# Shaping a nanobody interface against a YlxR domain-containing protein

The target is a YlxR domain-containing protein from Mycoplasmopsis.

Target sequence: MNEIIKQQNYNRKCIATNQITNISNLLRIDYDKKNNLICVDYEKVLKGRGCYFILNIENWEKIKKNKLLNRSFRTNISKEIYEEMDIKIKEFIYGKKKS

Starting nanobody, numbered sequentially along the chain: QVQLQESGGGLVQAGGSLRLSCAASGSISSFYLVGWYRQAPGKEREFVAAILRGGNTIYRDSVKGRFTISRDNAKNTVYLQMNSLKPEDTAVYYCAAIRVIGNKIPRYWGQGTQVTVSS

Predicted complex (target, then binder):
């Protein structure tokens, strides 16, 4: 009956809305400054600098439009990386690519 | 191995309501996301609604305000309450769930339940 999956339990601010909520509602994006790598951190286990957003398409579109990852990581993030992340996030929610 | 079983589909007149159920063979709380997708004849499968493990919900714009996704972890079941149904909502509705296991993101699908909305 107690099927408690042990996980990190803390709150973070959504960079799109500035709302603070539990990490179970947030997608983490990791920036590894040493290797200059940015990726989606679904399991919240990577050790780079993190930013978080409430996972929905509206928030992701705002992040892309206003370059909020650039602000959060204090670095220039290429258009190609935003496009790559866009595909992954949309596939994650939609199940397949919209045409 | 995860099994998902949809139920609650049927024939309904426009303006009517249906409630779909998706029962899981394991703990529904272990999934990152559980959602509903639909496929009308001759069209690609499209997203309808999803609920995250933390309870946050996501909707396709065309169903916002008419459809409500919810979850009962004790019953390992996700529901889609569909109100104010339109003929354009006619489709086979599929339940799907996502797990995240390391760098793998397996997605599991049910067999589907038919929803038909007559004018």
């Amino acid at each position: 009956m107690n099927e408690i999956i042990k996980q990190q339990n803390y709150n973070r601010k959504c960079i799109a809305t500035n709302q603070i909520t539990n990490i179970s509602n947030l997608l983490r994006i990791d920036y590894d400054k040493k290797n200059n790598l940015i990726c989606v951190d679904y399991e919240k286990v990577l050790k780079g600098r993190g930013c978080y957003f409430i996972l929905n398409i509206e928030n992701w579109e705002k992040i892309k439009k206003n370059k909020l990852l650039n602000r959060s990581f204090r670095t220039n993030i290429s258009k190609e990386i935003y496009e790559e992340m866009d595909i992954k996030i949309k596939e994650f929610i939609y199940g397949k690519k919209k045409s | 191995q995860v099994q998902l079983q949809e139920s609650g589909g049927g024939l309904v007149q426009a303006g009517g309501s249906l409630r779909l159920s998706c029962a899981a063979s394991g703990s529904i709380s272990s999934f990152y996301l559980v959602g509903w997708y639909r496929q009308a004849p001759g069209k690609e499968r499209e997203f309808v609604a999803a609920i995250l493990r933390g309870g946050n919900t996501i909707y396709r714009d065309s169903v916002k305000g008419r459809f409500t996704i919810s979850r009962d972890n004790a019953k390992n079941t996700v529901y889609l309450q569909m109100n104010s149904l339109k003929p354009e909502d006619t489709a086979v509705y599929y339940c799907a769930a996502i797990r995240v296991i390391g760098n793998k993101i397996p997605r599991y699908w049910g067999q589907g339940t038919q929803v038909t909305v007559s004018s």

All structures and binding effects here are computed predictions, and experiments might show something different.

## CDR1 and CDR3 around the target's Phe92

Trial 1 introduces S27Y and R107N into the starting design, and the variant is predicted to bind much worse. The binder's Ser27 has no lasting contact with the target, whereas Arg107 in CDR3 hydrogen-bonds to the backbone of target Glu91 and Phe92. Asparagine may be too short to reach that backbone, but the variant cannot be placed reliably, so its contacts are unknown.

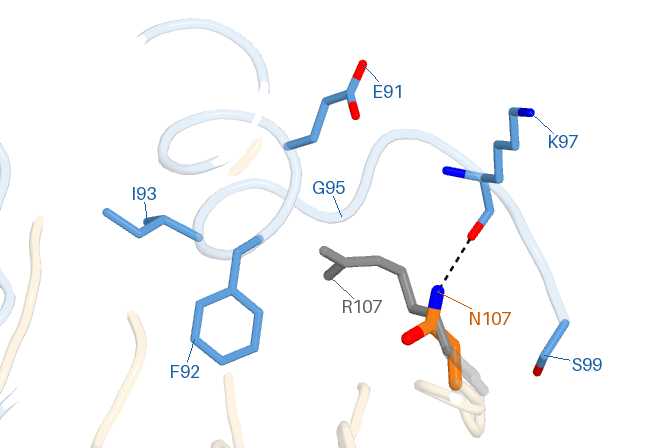
R107N near target Glu91 and Phe92, with the old side chain in gray, the new one in orange and target residues in blue. Dashes in these pictures mark polar contacts in a single prediction; a bond that most other predictions lack is treated as absent in the text.

Trial 2 pairs Y32V with I105W and ranks worse than the starting design. The binder's Tyr32 in CDR1 and Ile105 in CDR3 both rest against target Phe92, and Ile105 also meets target Tyr42. Shrinking one side chain while enlarging the other could spoil the fit around these rings, although the new binding geometry is too uncertain to tell.

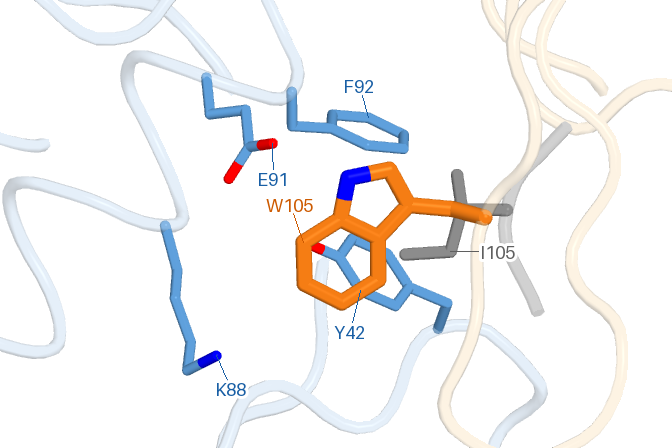
I105W beside target Tyr42, Glu91 and Phe92.

Trial 3 combines R53D and R107T, and predicted affinity decreases sharply. The binder's Arg53 in CDR2 has no consistent partner, so losing the hydrogen bonds from Arg107 to the target backbone is the more obvious suspect. The pair also makes the binder more negative, and no dependable model of the complex emerges to separate these effects.

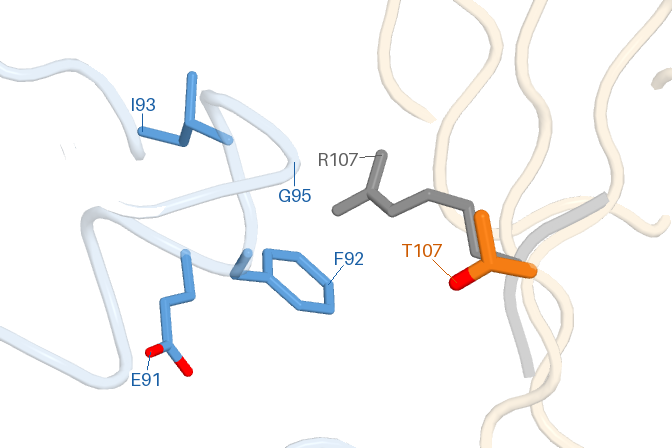
R107T, overlaid on the earlier design's pose, near target Glu91 and Phe92.

Trial 4 makes Y32W alone, and the modelled interaction gets much stronger. Where tyrosine touches only target Phe92, tryptophan lies against target Leu27, Leu55 and Phe92 and hydrogen-bonds to the backbone of target Tyr42. Its larger ring system seems to fill a hydrophobic hollow while offering an NH to a backbone carbonyl.

CDR2 gains hydrogen bonds too, from the backbone of binder Gly54 to target Ser24 and Asn25, and from binder Asn56 to target Asn25. Y32W is carried forward in the best design so far.

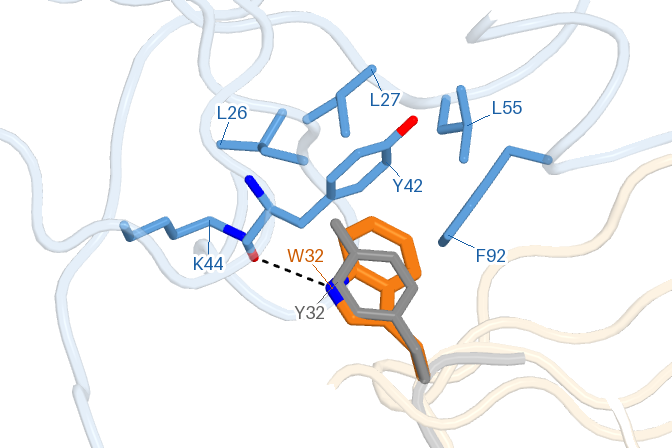
Y32W among target Leu27, Tyr42, Leu55 and Phe92.

## CDR2 along the target's Asn25 and Leu55

Trial 5 adds L33V and I58V, and the result ranks far below the best design so far. The binder's Leu33 only grazes target Phe92, while its Ile58 sits against target Leu55, Asn56 and Ile93. Each valine keeps the hydrophobic character but removes a carbon, which may leave gaps. Without a reliable placement of the variant, that remains a guess.

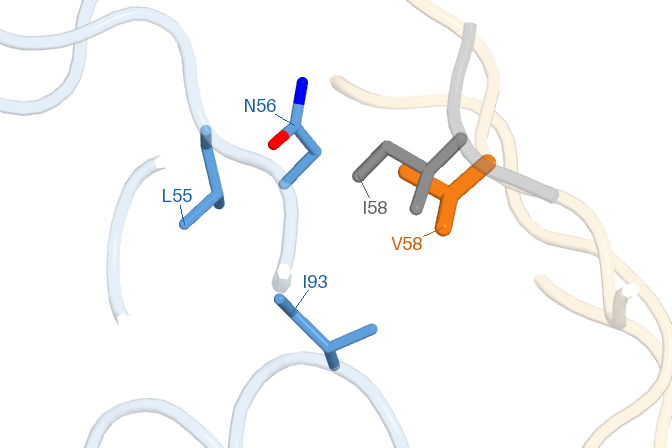
I58V beside target Leu55, Asn56 and Ile93.

Trial 6 makes N56R in the binder, which is then predicted to bind much worse. Arginine keeps the backbone hydrogen bond and the packing with target Asn25, and it also reaches target Ile54. What disappears is the side-chain hydrogen bond to Asn25. A compact, neutral amide appears to suit this partner better than a long, charged group.

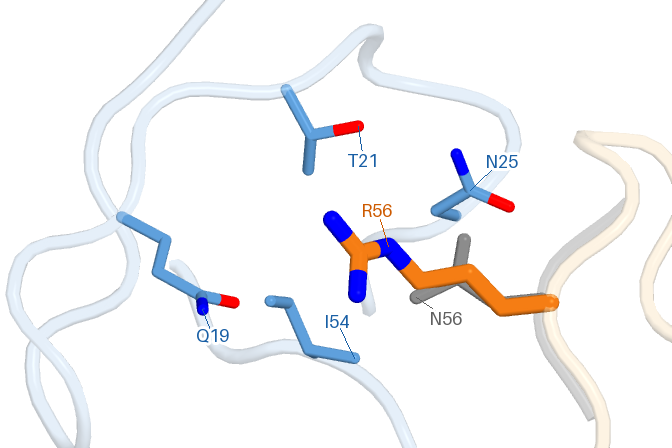
N56R near target Asn25 and Ile54.

With R53Y and I58T in trial 7, the modelled interaction gets much weaker. Beforehand, binder Arg53 just brushes target Ser24, and binder Ile58 covers a largely nonpolar patch that includes target Leu55 and Ile93. The variant's contacts cannot be assigned with confidence. Like valine, threonine may be too small for that patch, but neither is tested alone.

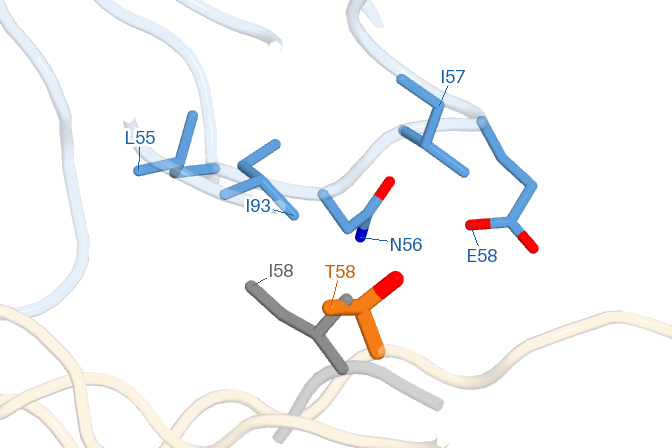
I58T beside target Leu55, Asn56 and Ile93.

## The loops facing the target's Tyr42, Phe92 and Ser24

Trial 8 brings in I105V and R107Y, and predicted affinity falls steeply. The binder's Val105 still touches target Tyr42 but no longer reaches Phe92. Its Tyr107 bonds to the backbone of target Glu91 and lies along Gly95 and Lys96, but lacks arginine's bond to Phe92.

The binder also shifts, losing the hydrogen bond from its Trp32 to target Tyr42 and backbone bonds from CDR2 to target Ser24 and Asn25. A looser hold on Phe92 may thus unsettle distant contacts.

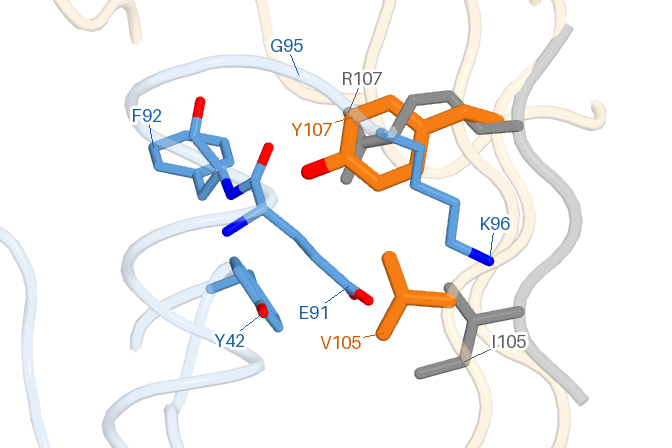
R107Y and I105V, with the old binder overlaid on the new pose, near target Tyr42, Glu91, Phe92 and Gly95.

Trial 9 combines L33F with R53K and is predicted to bind better. In place of leucine's glancing contact, binder Phe33 packs against target Phe92 and Ile93, plausibly extending the hydrophobic cluster beside binder Trp32. The binder's Lys53 also settles against target Ser24, which arginine hardly meets. Either change could supply the gain, and both join Y32W in the best design so far.

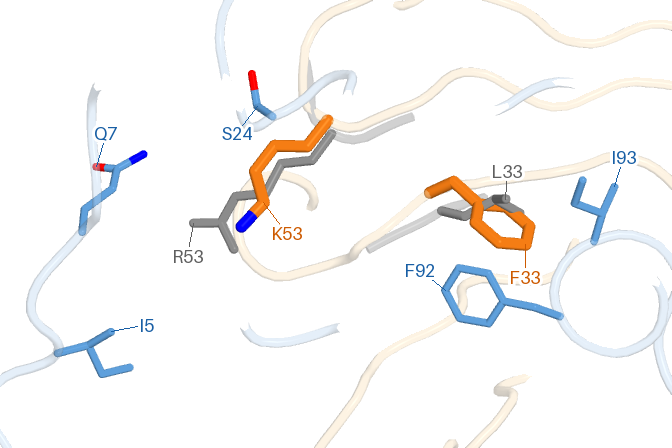
L33F and R53K with target Ser24, Phe92 and Ile93.

Trial 10 makes G102R in CDR3 and ranks much worse. The backbone hydrogen bond to target Glu43 persists, and binder Asn103 adds another, but arginine forms no salt bridge with the glutamate. Meanwhile, binder Trp32 moves its hydrogen bond from target Tyr42 to Ser24, and binder Val100 loses target Phe92. In this variant, the cost may lie in those rearrangements.

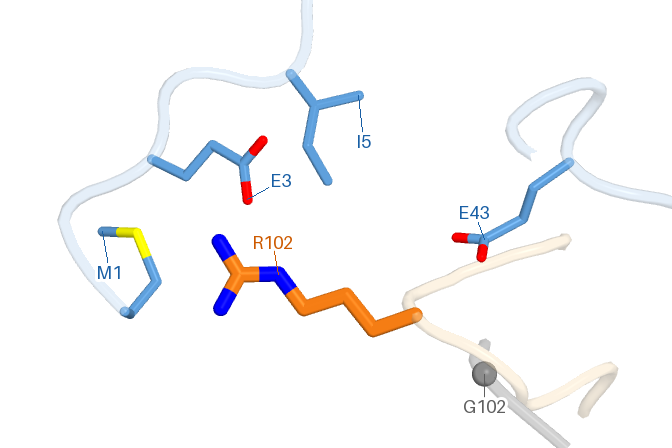
G102R near target Met1, Glu3, Ile5 and Glu43.

Trial 11 introduces I105P, and the modelled interaction weakens greatly. Proline keeps isoleucine's contact with target Tyr42 but gives up Phe92, as valine does in trial 8. The binder's Val100 also leaves Phe92, its Ile58 leaves target Ile93, and its Trp32 again bonds to target Ser24 instead of Tyr42. Proline's short reach and constrained backbone could both contribute.

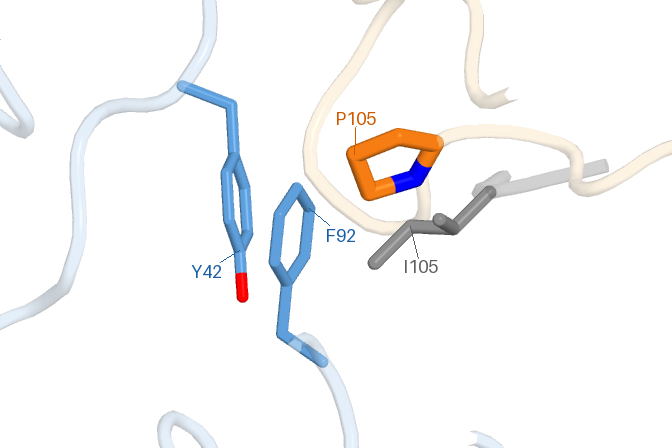
I105P beside target Tyr42 and Phe92.

In trial 12, K53R and V100I together bring a large decrease in predicted affinity. The binder's Arg53 returns to a faint contact with target Ser24. Its Ile100 stays against target Tyr42 and Glu43 but, despite being larger than valine, loses Phe92. The extra carbon may fit awkwardly, though these modest changes do not fully explain so large a drop.

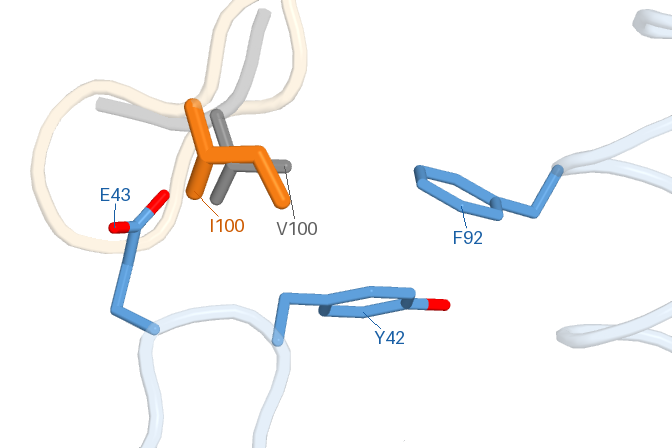
V100I among target Tyr42, Glu43 and Phe92.

Trial 13 applies W32Y, and the variant is predicted to bind worse. Tyrosine finds hydrogen bonds to target Lys44 and the backbone of Leu26, and it touches Tyr42 and Phe92. However, it lacks tryptophan's packing against target Leu27 and Leu55 and its bond to the Tyr42 backbone. Together with trial 4, this suggests that filling the hydrophobic hollow is worth more than the alternative polar contacts.

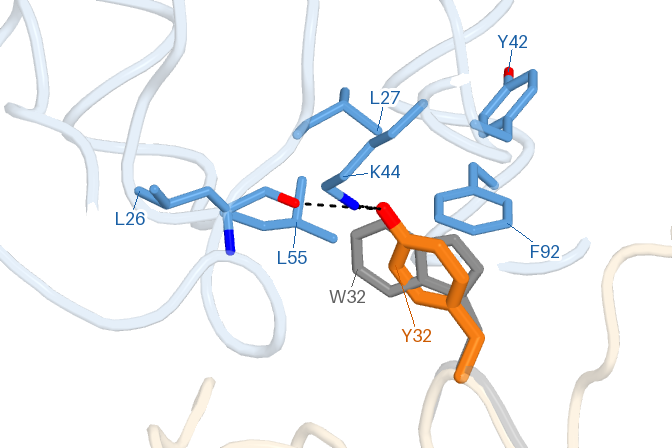
W32Y among target Leu26, Leu27, Tyr42, Lys44, Leu55 and Phe92.

Trial 14 couples G102R with K104E and ranks far below the best design so far. The binder's Arg102 keeps the backbone bond to target Glu43, and neither lysine nor glutamate at position 104 engages the target consistently. The binder shifts, however: its Gly54 and Asn56 lose hydrogen bonds to target Asn25, and its Ile58 parts from target Ile93. These CDR3 mutations may act indirectly by disturbing CDR2.

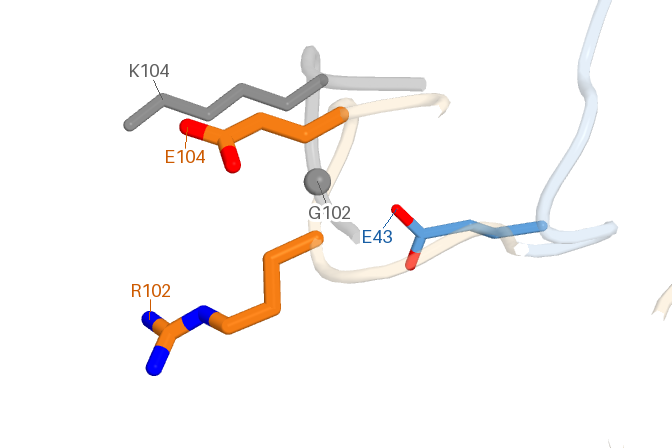
G102R and K104E with target Glu43.

Trial 15 makes F33M and K53R, and predicted affinity decreases. The binder's Met33 still meets target Phe92 and Ile93, and this time Arg53 stays against target Ser24, but binder Leu52 loses target Leu55. A flexible methionine may support the cluster less well than a rigid ring, although its effect cannot be separated from that of K53R.

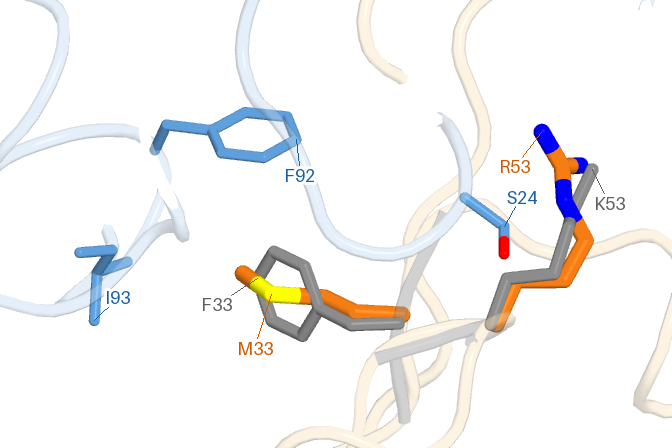
F33M and K53R with target Ser24, Phe92 and Ile93.

## CDR3 beside the target's Glu43 and Glu91

Trial 16 pairs G102R with P106Y, and the modelled interaction gets stronger. Like glycine, binder Arg102 bonds to target Glu43 through its backbone, while neither proline nor tyrosine at position 106 holds a stable contact. The binder's Asn103 gains a backbone bond to Glu43, and its Trp32 reaches target Leu26 while staying bonded to Tyr42.

This variant differs from that of trial 10 only by P106Y, so that mutation makes the difference when Arg102 is present. Replacing proline may free the loop to accommodate arginine. Both mutations pass into the best design so far.

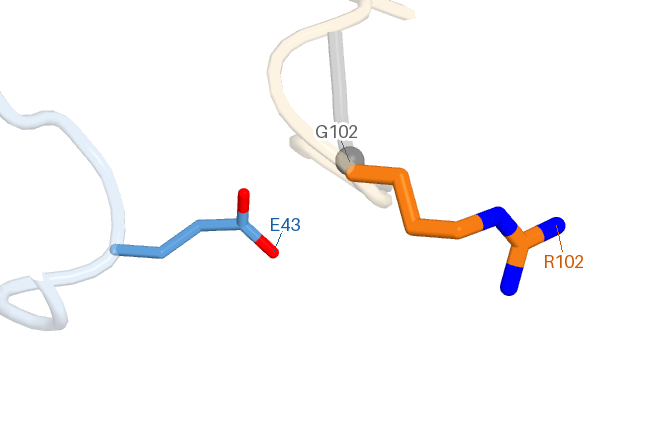
G102R beside target Glu43.

Trial 17 makes R107L alone and is predicted to bind much worse. Leucine's side chain cannot donate the hydrogen bonds that arginine makes to the backbone of target Glu91 and Phe92, and the variant has no trustworthy binding geometry. This single change supports the idea that losing Arg107 also contributes to the outcomes of trials 1, 3 and 8.

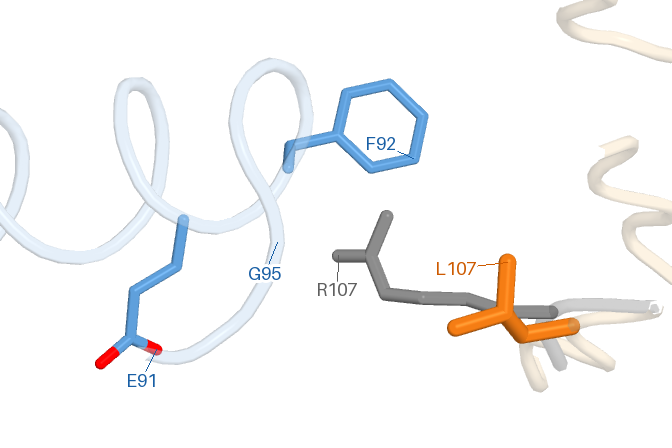
R107L, overlaid on the earlier design's pose, near target Glu91, Phe92 and Gly95.

Trial 18 combines G55N and N103R, and predicted affinity is essentially unchanged. Before and after, binder position 55 bonds to target Asn25 and position 103 to target Glu43. Both use their backbones, which may explain why these side-chain swaps are tolerated. The binder's Arg107 gains packing against target Phe92 with no clear benefit, and neither mutation is kept.

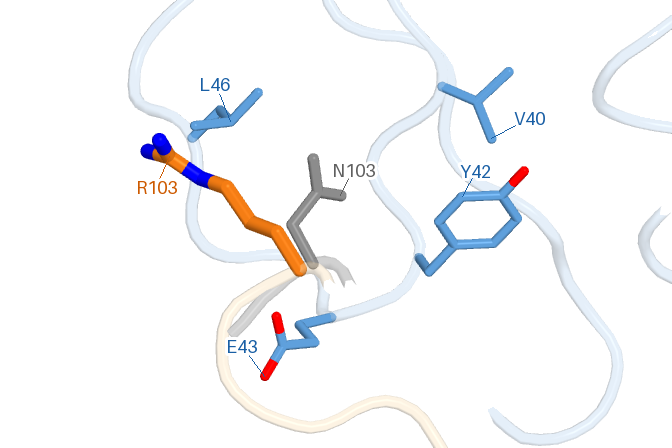
N103R near target Val40, Tyr42, Glu43 and Leu46.

## The whole interface

The best design overall comes from trial 16. It carries Y32W, L33F, R53K, G102R and P106Y, has a confidently modelled interface, and is predicted to bind much better than the starting nanobody.

Final sequence: QVQLQESGGGLVQAGGSLRLSCAASGSISSFWFVGWYRQAPGKEREFVAAILKGGNTIYRDSVKGRFTISRDNAKNTVYLQMNSLKPEDTAVYYCAAIRVIRNKIYRYWGQGTQVTVSS

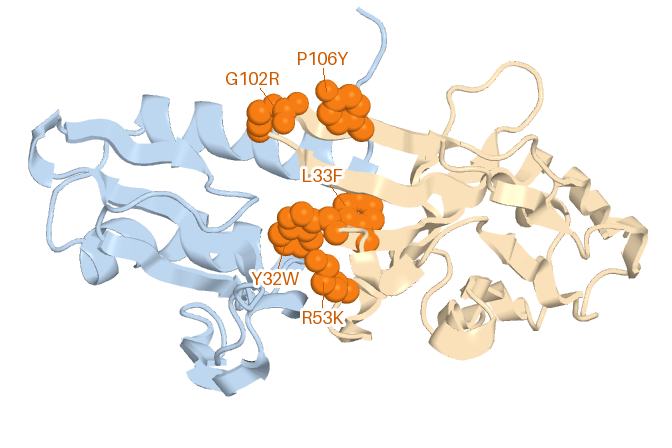
The final complex, with the target in pale blue, the binder in pale orange and side chains that differ from the start as orange spheres.

The predictions favor a binder that surrounds target Phe92 with well-fitted hydrophobic side chains. The clearest preferences are tryptophan at binder position 32, which also reaches the target's nearby leucines, and arginine at 107, which bonds to the backbone of target Glu91 and Phe92. Isoleucine at 105 spans target Tyr42 and Phe92. The binder's Phe33, Lys53, Ile58 and Val100 are also favored, though only on the evidence of paired mutations.

Around this core, the predictions favor asparagine at binder position 56 facing target Asn25, and loop backbones placed to bond with target Ser24, Asn25 and Glu43. In the binder's framework, Tyr37 and Phe47 meet target Ile93 and Tyr94, and Lys64 forms a salt bridge with target Glu58, but no trial tests them.

The predictions argue against replacing binder Arg107, shrinking the side chains at 32 or 105, or putting arginine at 56. Arginine at 102 is favored only alongside Tyr106, so a nearby target glutamate is not reason enough to add a positive charge.